The target was the CBM6 domain of a putative beta-glucuronidase from Formosa agariphila: VDISAEEGVLTGAAKPSREAHRFKGSGFVDFKGGEGSITWYQENDGEPGDYSIRFRYMHNNHGKLHPMKLYVNDEYVRTIEFEPTGGWEKEWKFVPTIIVLQSGANNIKLETTGESGPFIDELFID

The starting binder was an antibody Fv: VH: QVQLVQSGAEVKKPGASVKVSCKAFGYTFTDYGMHWVRQAPGQGLEWVGWIDRNGSRTRYAQKFQGRVTMTRDTSISTAYMELSRLRSDDTAVYYCARFNPDEYLLLDSWGQGTMVTVSS VL: DIQMTQSPSSVSASVGDRVTIACQASQYIDLYLNWYQQRPGKAPQLLIYKASTLQSGVPSRFSGSGSGTDFTLTINSLQPEDFATYYCQQQSDLSSTFGGGTKLEIK

A model of the two together, with the target as the first chain:
């Protein structure tokens, strides 16, 4: 399931943008050098348990990882680091991780930690 | 120290079933999932499937779908793989391998392997 | 799914040699490729993950490189204990798949 980041609930400096190439859907989220969050609200029609997810992202800030805290159902899970993708125009990459989902309603949040965030295009749930 | 200890070798006839166990030591069993991988004599590694840390989700390679069942018993820190309707080309060493979802380290600890021989 | 093609299937080398082993994925897997070492009669052991990160305790003569679909394992200055079979594995999803293996034999 592919879920656009801009269709999530955005806080702080996080804003929708279309100022890059090869994003999926209607746009992506740009943190604009500031702090904020993206929350996806997603219904799980399957069993509760471990799910592989991926964040599609882009940045070219050499030496920076733009760590973001990952929360699932309001509980901190881990901090996700984003390696530079090599460009700001079309160099989208994925960072995969594993989360625990409940059956039914879930929320998944990425939150900046003082180093802003990369462009975030979508969440894919496998 | 992390250790996965598997059940002993099995000799089976075609059409039978086998259940291989994998007992975990040295870590919190419910924090990790488990993969099963097999290796026919003289051949490479072949993924059989995966069971999540709580046993609620499984995924099997398509060639095993319908013949393999993976379960786990958290009270004794043991994972199981059962393969039914055995045939001679199921002869292989079957490994359990621990899956760490938190550090994105994949198969970081392996059992010693269980030889399953299927012959008439 | 994702098919992993490893080459060569075997290589003969001497202690002290440099060896490279290639692995190719049928689809883009970014950096999500691992390498395992398997000695005869033993279970595989994780050597490298995320294409280039050495597992704790792995000697620095091992290195990995590549991204996307093309990956390389390099062993500098081979030691006697390095003669084994090496496998690549994609882990871009939970449906792990392995390459066919490369047997490294003493010359």

Binder residues carry the prefix H: or L: for the heavy or light chain, target residues carry none, and numbering is sequential along each chain. All structures and effects on binding came from computational prediction, and none was measured.

The site was a surface of strands with adjoining loops. CDR-H2 gathered around P48 to Y51, with H:W50, H:D52, H:R53 and H:R57 all meeting D50, while H:R59 formed a salt bridge with D126. CDR-H3 lay against the nonpolar P96 and I98 and paired H:D102 with R78. In the light chain, L:Y32 reached F94 and P96, L:L94 rested on S52, and L:D93 sat near D126.

The mutant H:D52Y/H:R53E/H:R57L/L:Y32M ranked far worse than the start. The original residues had supplied a salt bridge to D50 and hydrogen bonds to the backbones of D50 and F94. The mutant could not be placed reliably on the target. A glutamate facing D50 would be expected to repel it, but the four mutations cannot be judged separately.

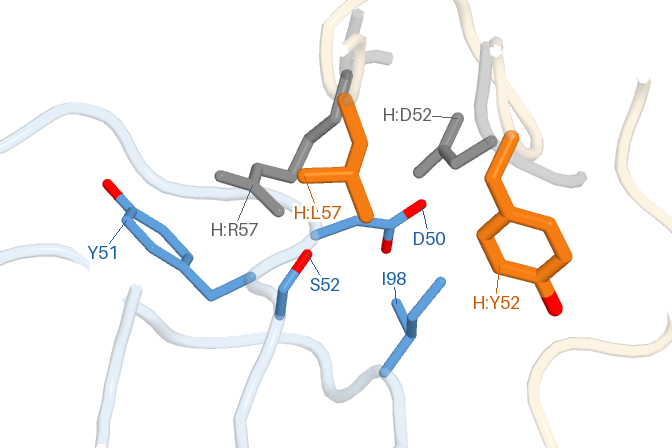
H:R57L and H:D52Y near target D50, Y51, S52 and I98, with the old binder laid onto the new pose, old side chains in gray, new ones in orange and target residues in blue. Throughout, dashed lines are the polar contacts of just the one model drawn; a bond that most other predictions lack is treated as absent in the text.

L:S92I was predicted to be tolerated, ranking about level with the start. In CDR-L3, the serine had only grazed R54, whereas the isoleucine lay against the ring of F94. H:L105 also met P96, and L:D30 formed a salt bridge with K93. These added contacts brought no clear gain, and the mutation was not kept.

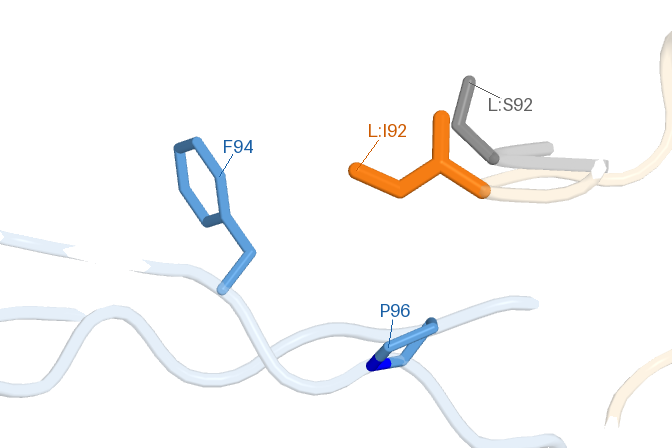
L:S92I beside target F94 and P96.

H:R53K scored about the same as the start. Lysine kept both the packing and the salt bridge that arginine had made with D50, suggesting that either long, positive side chain can serve here. Elsewhere, new hydrogen bonds joined H:R59 to the D126 backbone and H:Y104 to S52.

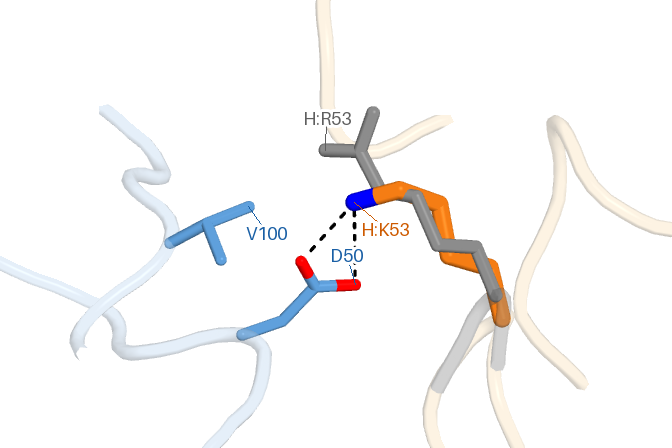
H:R53K with target D50 and V100.

H:W50H was predicted to be severely damaging. The tryptophan in CDR-H2 had lain against D50, and with histidine there was no dependable pose. The smaller, more polar ring may fail to fill that space or to support the neighboring loops.

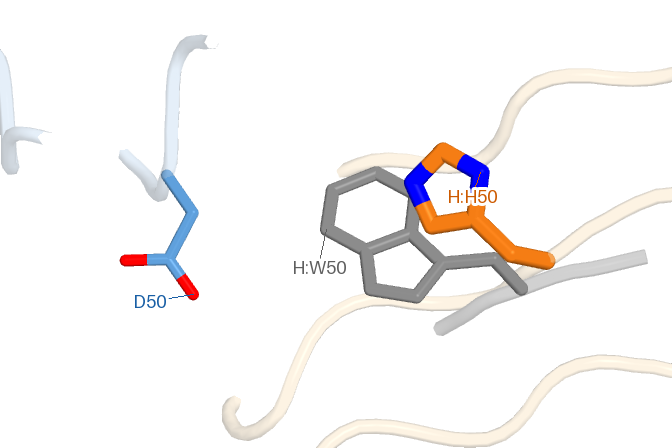
H:W50H next to target D50.

The double mutant H:R57Q/L:D93Y scored far below the start. H:R57 had stretched along P48, G49 and Y51 and hydrogen-bonded to the D50 backbone, while L:D93 had faced the like charge of D126. The new binding mode was uncertain. Losing the arginine's contacts is a plausible cause, although the tyrosine may have contributed.

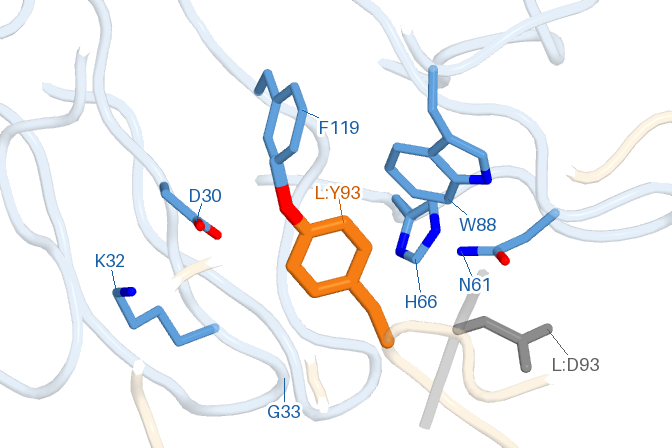
L:D93Y with target D30, K32, G33, N61, H66, W88 and F119, the old binder superimposed on the new pose.

With H:E103Q, the ranking was essentially unchanged. Neither glutamate nor glutamine at this CDR-H3 position held a consistent contact with the target. H:Y104 gained packing and a hydrogen bond at S52, and L:L94 reached D126, but the start remained the best design so far.

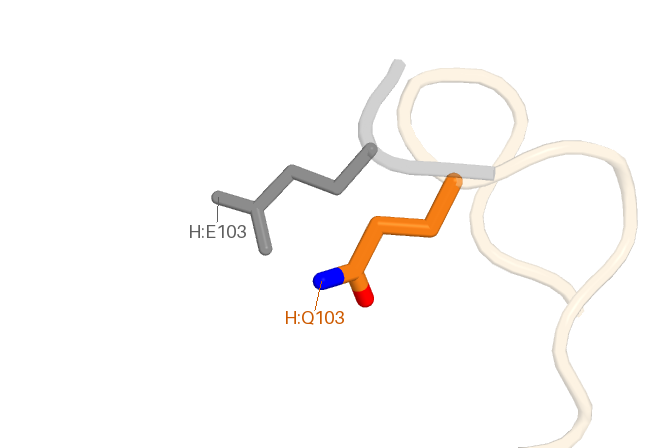
H:E103Q, with no target residue near enough to draw.

L:D30W ranked neither better nor worse than the start. The CDR-L1 aspartate had only brushed K93 and F94, while tryptophan spread over E81, E83 and V95 and hydrogen-bonded to E83. H:Y104 gained bonds to R78 and T97, but H:D52 lost its hold on D50 and H:R59 its salt bridge with D126. Gains on one side of the site seem to have been offset on the other.

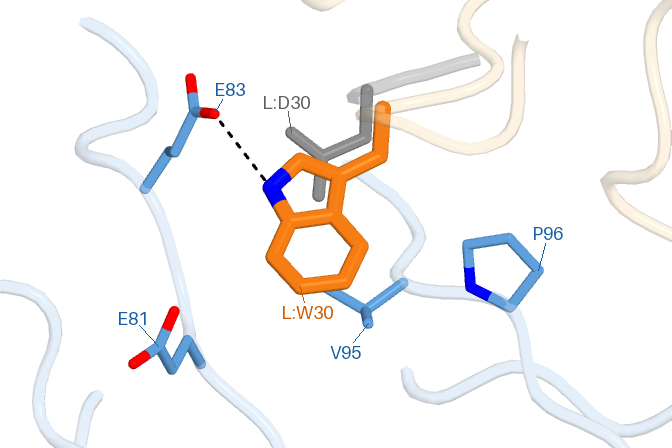
L:D30W among target E81, E83, V95 and P96, with the old binder overlaid on the new pose.

H:R57H ranked far worse than the start. No trustworthy pose emerged to replace the arginine's contacts along P48 to Y51. This single mutation showed that the position was sensitive in its own right, probably because histidine lacks the reach to cover that stretch and bond to the D50 backbone, and is mostly uncharged.

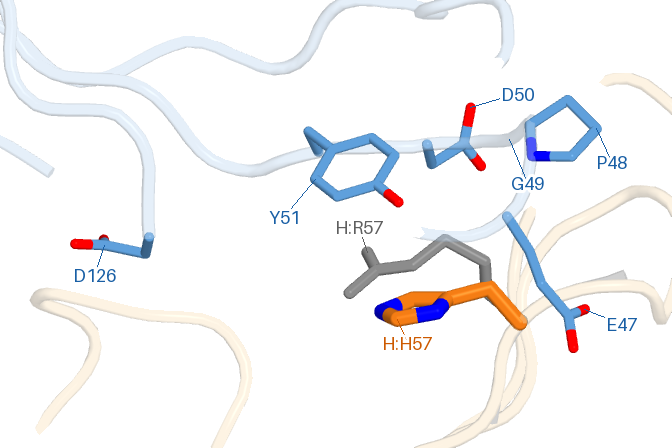
H:R57H with target E47, P48, G49, D50, Y51 and D126.

H:D52Y/L:Y32V was predicted to be highly damaging. It replaced the side chains that had bonded to the backbones of D50 and F94, and the complex became too uncertain to read. Tyrosine may crowd CDR-H2, and valine could hardly reproduce the aromatic contact with P96, but either mutation could have been responsible.

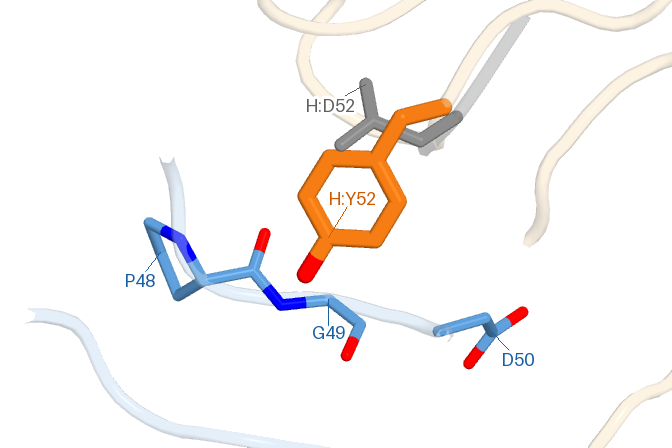
H:D52Y near target P48, G49 and D50, with the old binder laid onto the new pose.

H:S56H/H:R57Y/H:Y104L/L:D30E scored far below the start. Previously, H:S56 had bonded to the P48 backbone beside H:R57, H:Y104 had rested on P96, and L:D30 had made only glancing contact. The mutant had no well-defined placement. Its result matched those of the other mutants lacking H:R57, without ruling out harm from the remaining mutations.

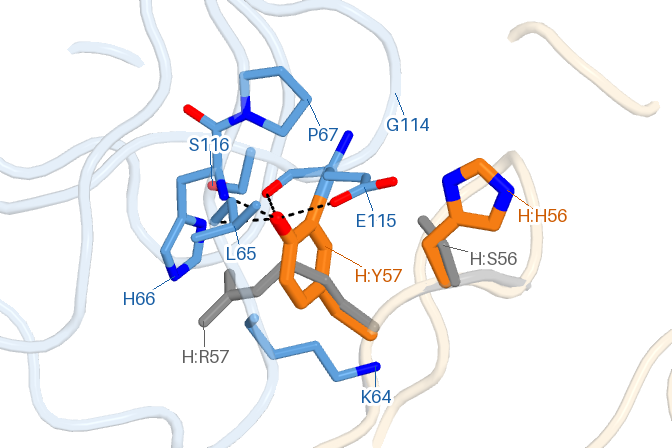
H:R57Y and H:S56H with target K64, L65, H66, P67, G114, E115 and S116, the old binder superimposed on the new pose.

For H:L106Y, the prediction was strongly damaging. This CDR-H3 leucine had made no lasting contact with the target, yet the mutant could not be positioned with confidence. The contacts do not explain the result, though an effect on loop shape is possible.

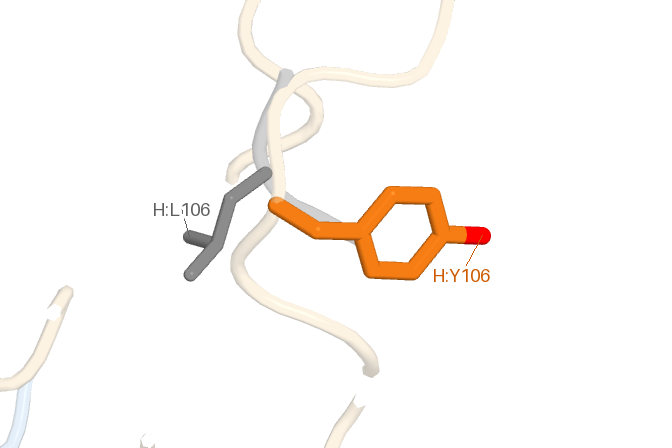
H:L106Y with the old binder overlaid on the new pose and no target residue within drawing range.

L:D93Q ranked worse than the start. Glutamine removed the like-charge pairing with D126 and lightly touched R54. H:L105 gained contact with P96 and L:Y28 a hydrogen bond to K93, while H:R53 came close to the positive R78. Relieving an apparent repulsion was not enough, and the contacts give no clear reason for the decline.

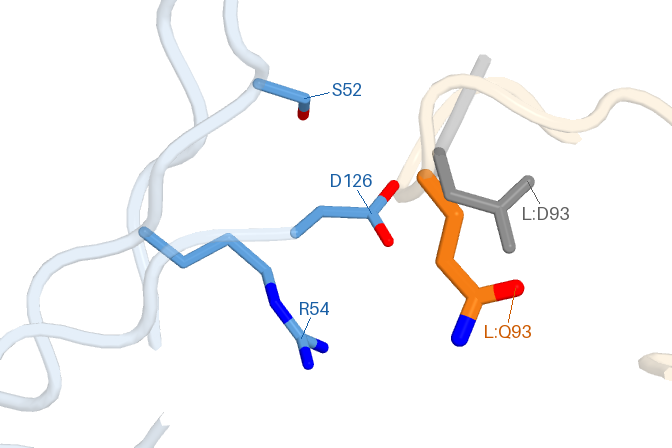
L:D93Q beside target S52, R54 and D126.

H:D52G/H:D102G/H:E103Q/L:S92I was predicted to be advantageous and became the best design so far. H:G52 gave up a hydrogen bond to the D50 backbone but removed an acid from beside that acidic residue. H:G102 gave up the salt bridge and backbone bond to R78, which now bonded to the backbone of H:P101. H:Q103 skimmed R78 and T79, L:I92 skimmed P96, and L:D30 gained a salt bridge with K93. Since H:E103Q and L:S92I had each been neutral alone, the gain presumably needed one or both glycines, or the combination. Less negative charge and more flexible loops may both have helped.

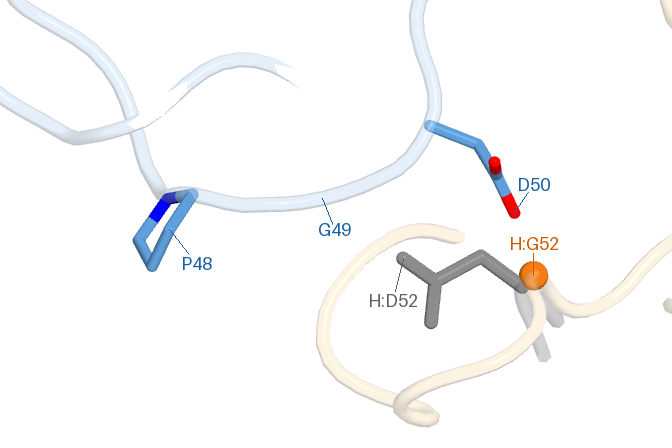
H:D52G alongside target P48, G49 and D50.

Added to that design, L:L31S/L:L94T scored above it, and both mutations were carried forward. L:L31 had made marginal contact with E83, and serine made none that persisted. L:L94 had pressed against S52 and I98, which threonine only brushed. The salt bridge from L:D30 to K93 also disappeared. These losses do not account for the improvement, although smaller polar residues may suit the edge of the interface.

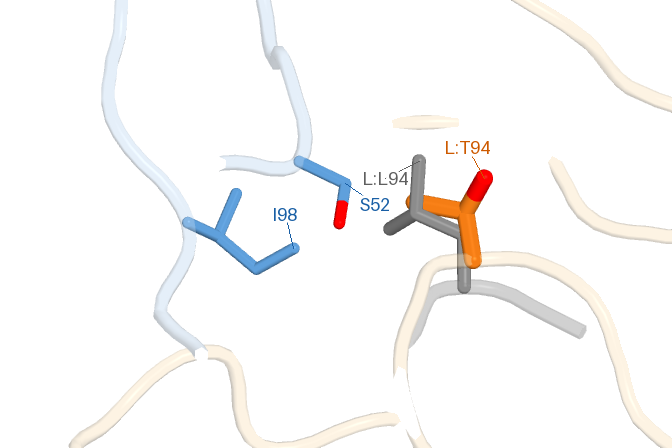
L:L94T with target S52 and I98.

H:L106Y, tried again in this background, ranked better than the best design so far and was kept. Neither leucine nor tyrosine engaged the target steadily, but nearby H:Q103 gained packing against I80. The tyrosine may therefore have acted through the shape of CDR-H3. Because the same mutation had been strongly damaging in the start, its value evidently depended on the intervening mutations, perhaps through added freedom in the loop.

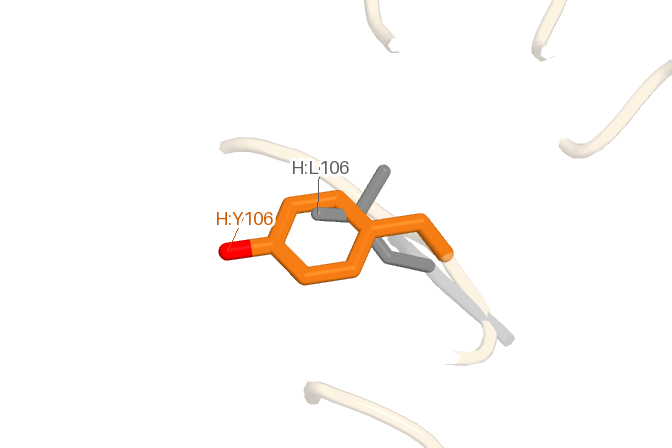
H:L106Y, with no target residue close enough to show.

H:G52N/H:P101G/L:D30Y/L:Y32F scored far below the best design so far. H:G52 had lain lightly against D50, H:P101 had engaged R78 and I98, and L:D30 had rested on K93 and F94. L:Y32 had covered F94 and P96 while bonding to the F94 backbone. No reliable pose remained. Phenylalanine lacks the hydroxyl for that bond, and consecutive glycines might leave CDR-H3 too loose, but neither explanation was tested alone.

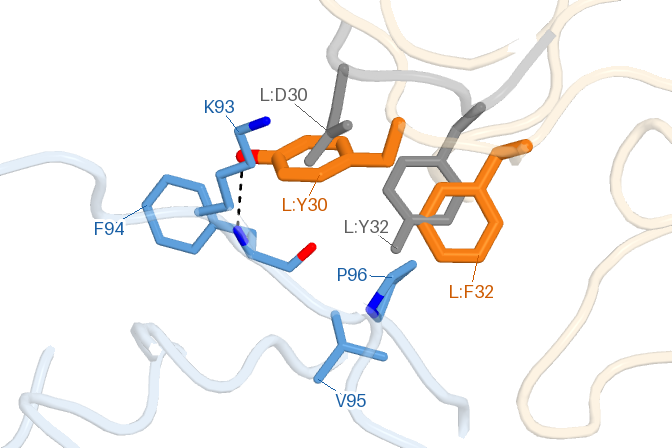
L:Y32F and L:D30Y near target K93, F94, V95 and P96.

H:P101Y was predicted to be tolerated, scoring about level with the best design so far, and was not adopted. Tyrosine preserved the proline's backbone bond to R78 and its packing on I98, and added packing and a hydrogen bond at D50. Other contacts appeared at Y51, K93 and P96, but the bonds from H:G102 to T97 and from L:Y32 to F94 were lost, which may have evened the balance.

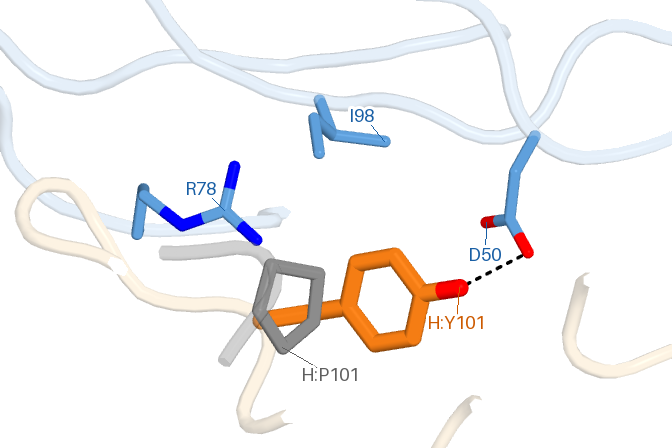
H:P101Y among target D50, R78 and I98.

The best design overall carried H:D52G/H:D102G/H:E103Q/H:L106Y/L:L31S/L:S92I/L:L94T and ranked far better than the start, with a confidently predicted interface: VH: QVQLVQSGAEVKKPGASVKVSCKAFGYTFTDYGMHWVRQAPGQGLEWVGWIGRNGSRTRYAQKFQGRVTMTRDTSISTAYMELSRLRSDDTAVYYCARFNPGQYLYLDSWGQGTMVTVSS VL: DIQMTQSPSSVSASVGDRVTIACQASQYIDSYLNWYQQRPGKAPQLLIYKASTLQSGVPSRFSGSGSGTDFTLTINSLQPEDFATYYCQQQIDTSSTFGGGTKLEIK

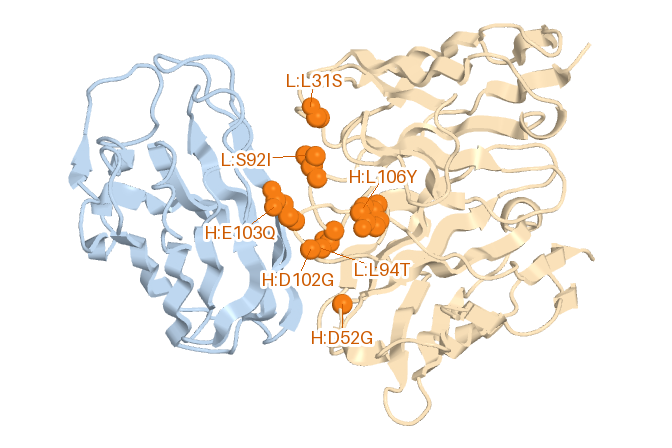
The whole final complex, with the target in pale blue, the binder in pale orange and side chains that differ from the start as orange spheres.

The predictions favored a binder that surrounds D50 and its adjoining loop with a large aromatic at H:50, arginine or lysine at H:53, and arginine at H:57. In the final model, the small polar H:N54 and H:S56 bonded to the P48 backbone, and H:R59 paired with D126. The nonpolar strip of F94, P96 and I98 was covered by H:F99, H:P101, H:L105, L:I92 and L:Y32, whose hydroxyl also reached the target backbone. H:Q103 lay across I80, E81 and V95, and L:K50 paired with E83. Many of these roles rest on modelled contacts alone, and H:101 accepted tyrosine as well as proline.

Glycines at H:52 and H:102 were favored as part of a group with H:Q103 and L:I92, and small polar residues at L:31 and L:94 were favored as a pair. Tyrosine at H:106 helped only with those changes in place. The predictions argued against histidine at H:50, glutamine at L:93 and every tested replacement of H:R57. On the weaker evidence of combined mutations, they also argued against tyrosine at H:52, an acid at H:53 and the loss of L:Y32.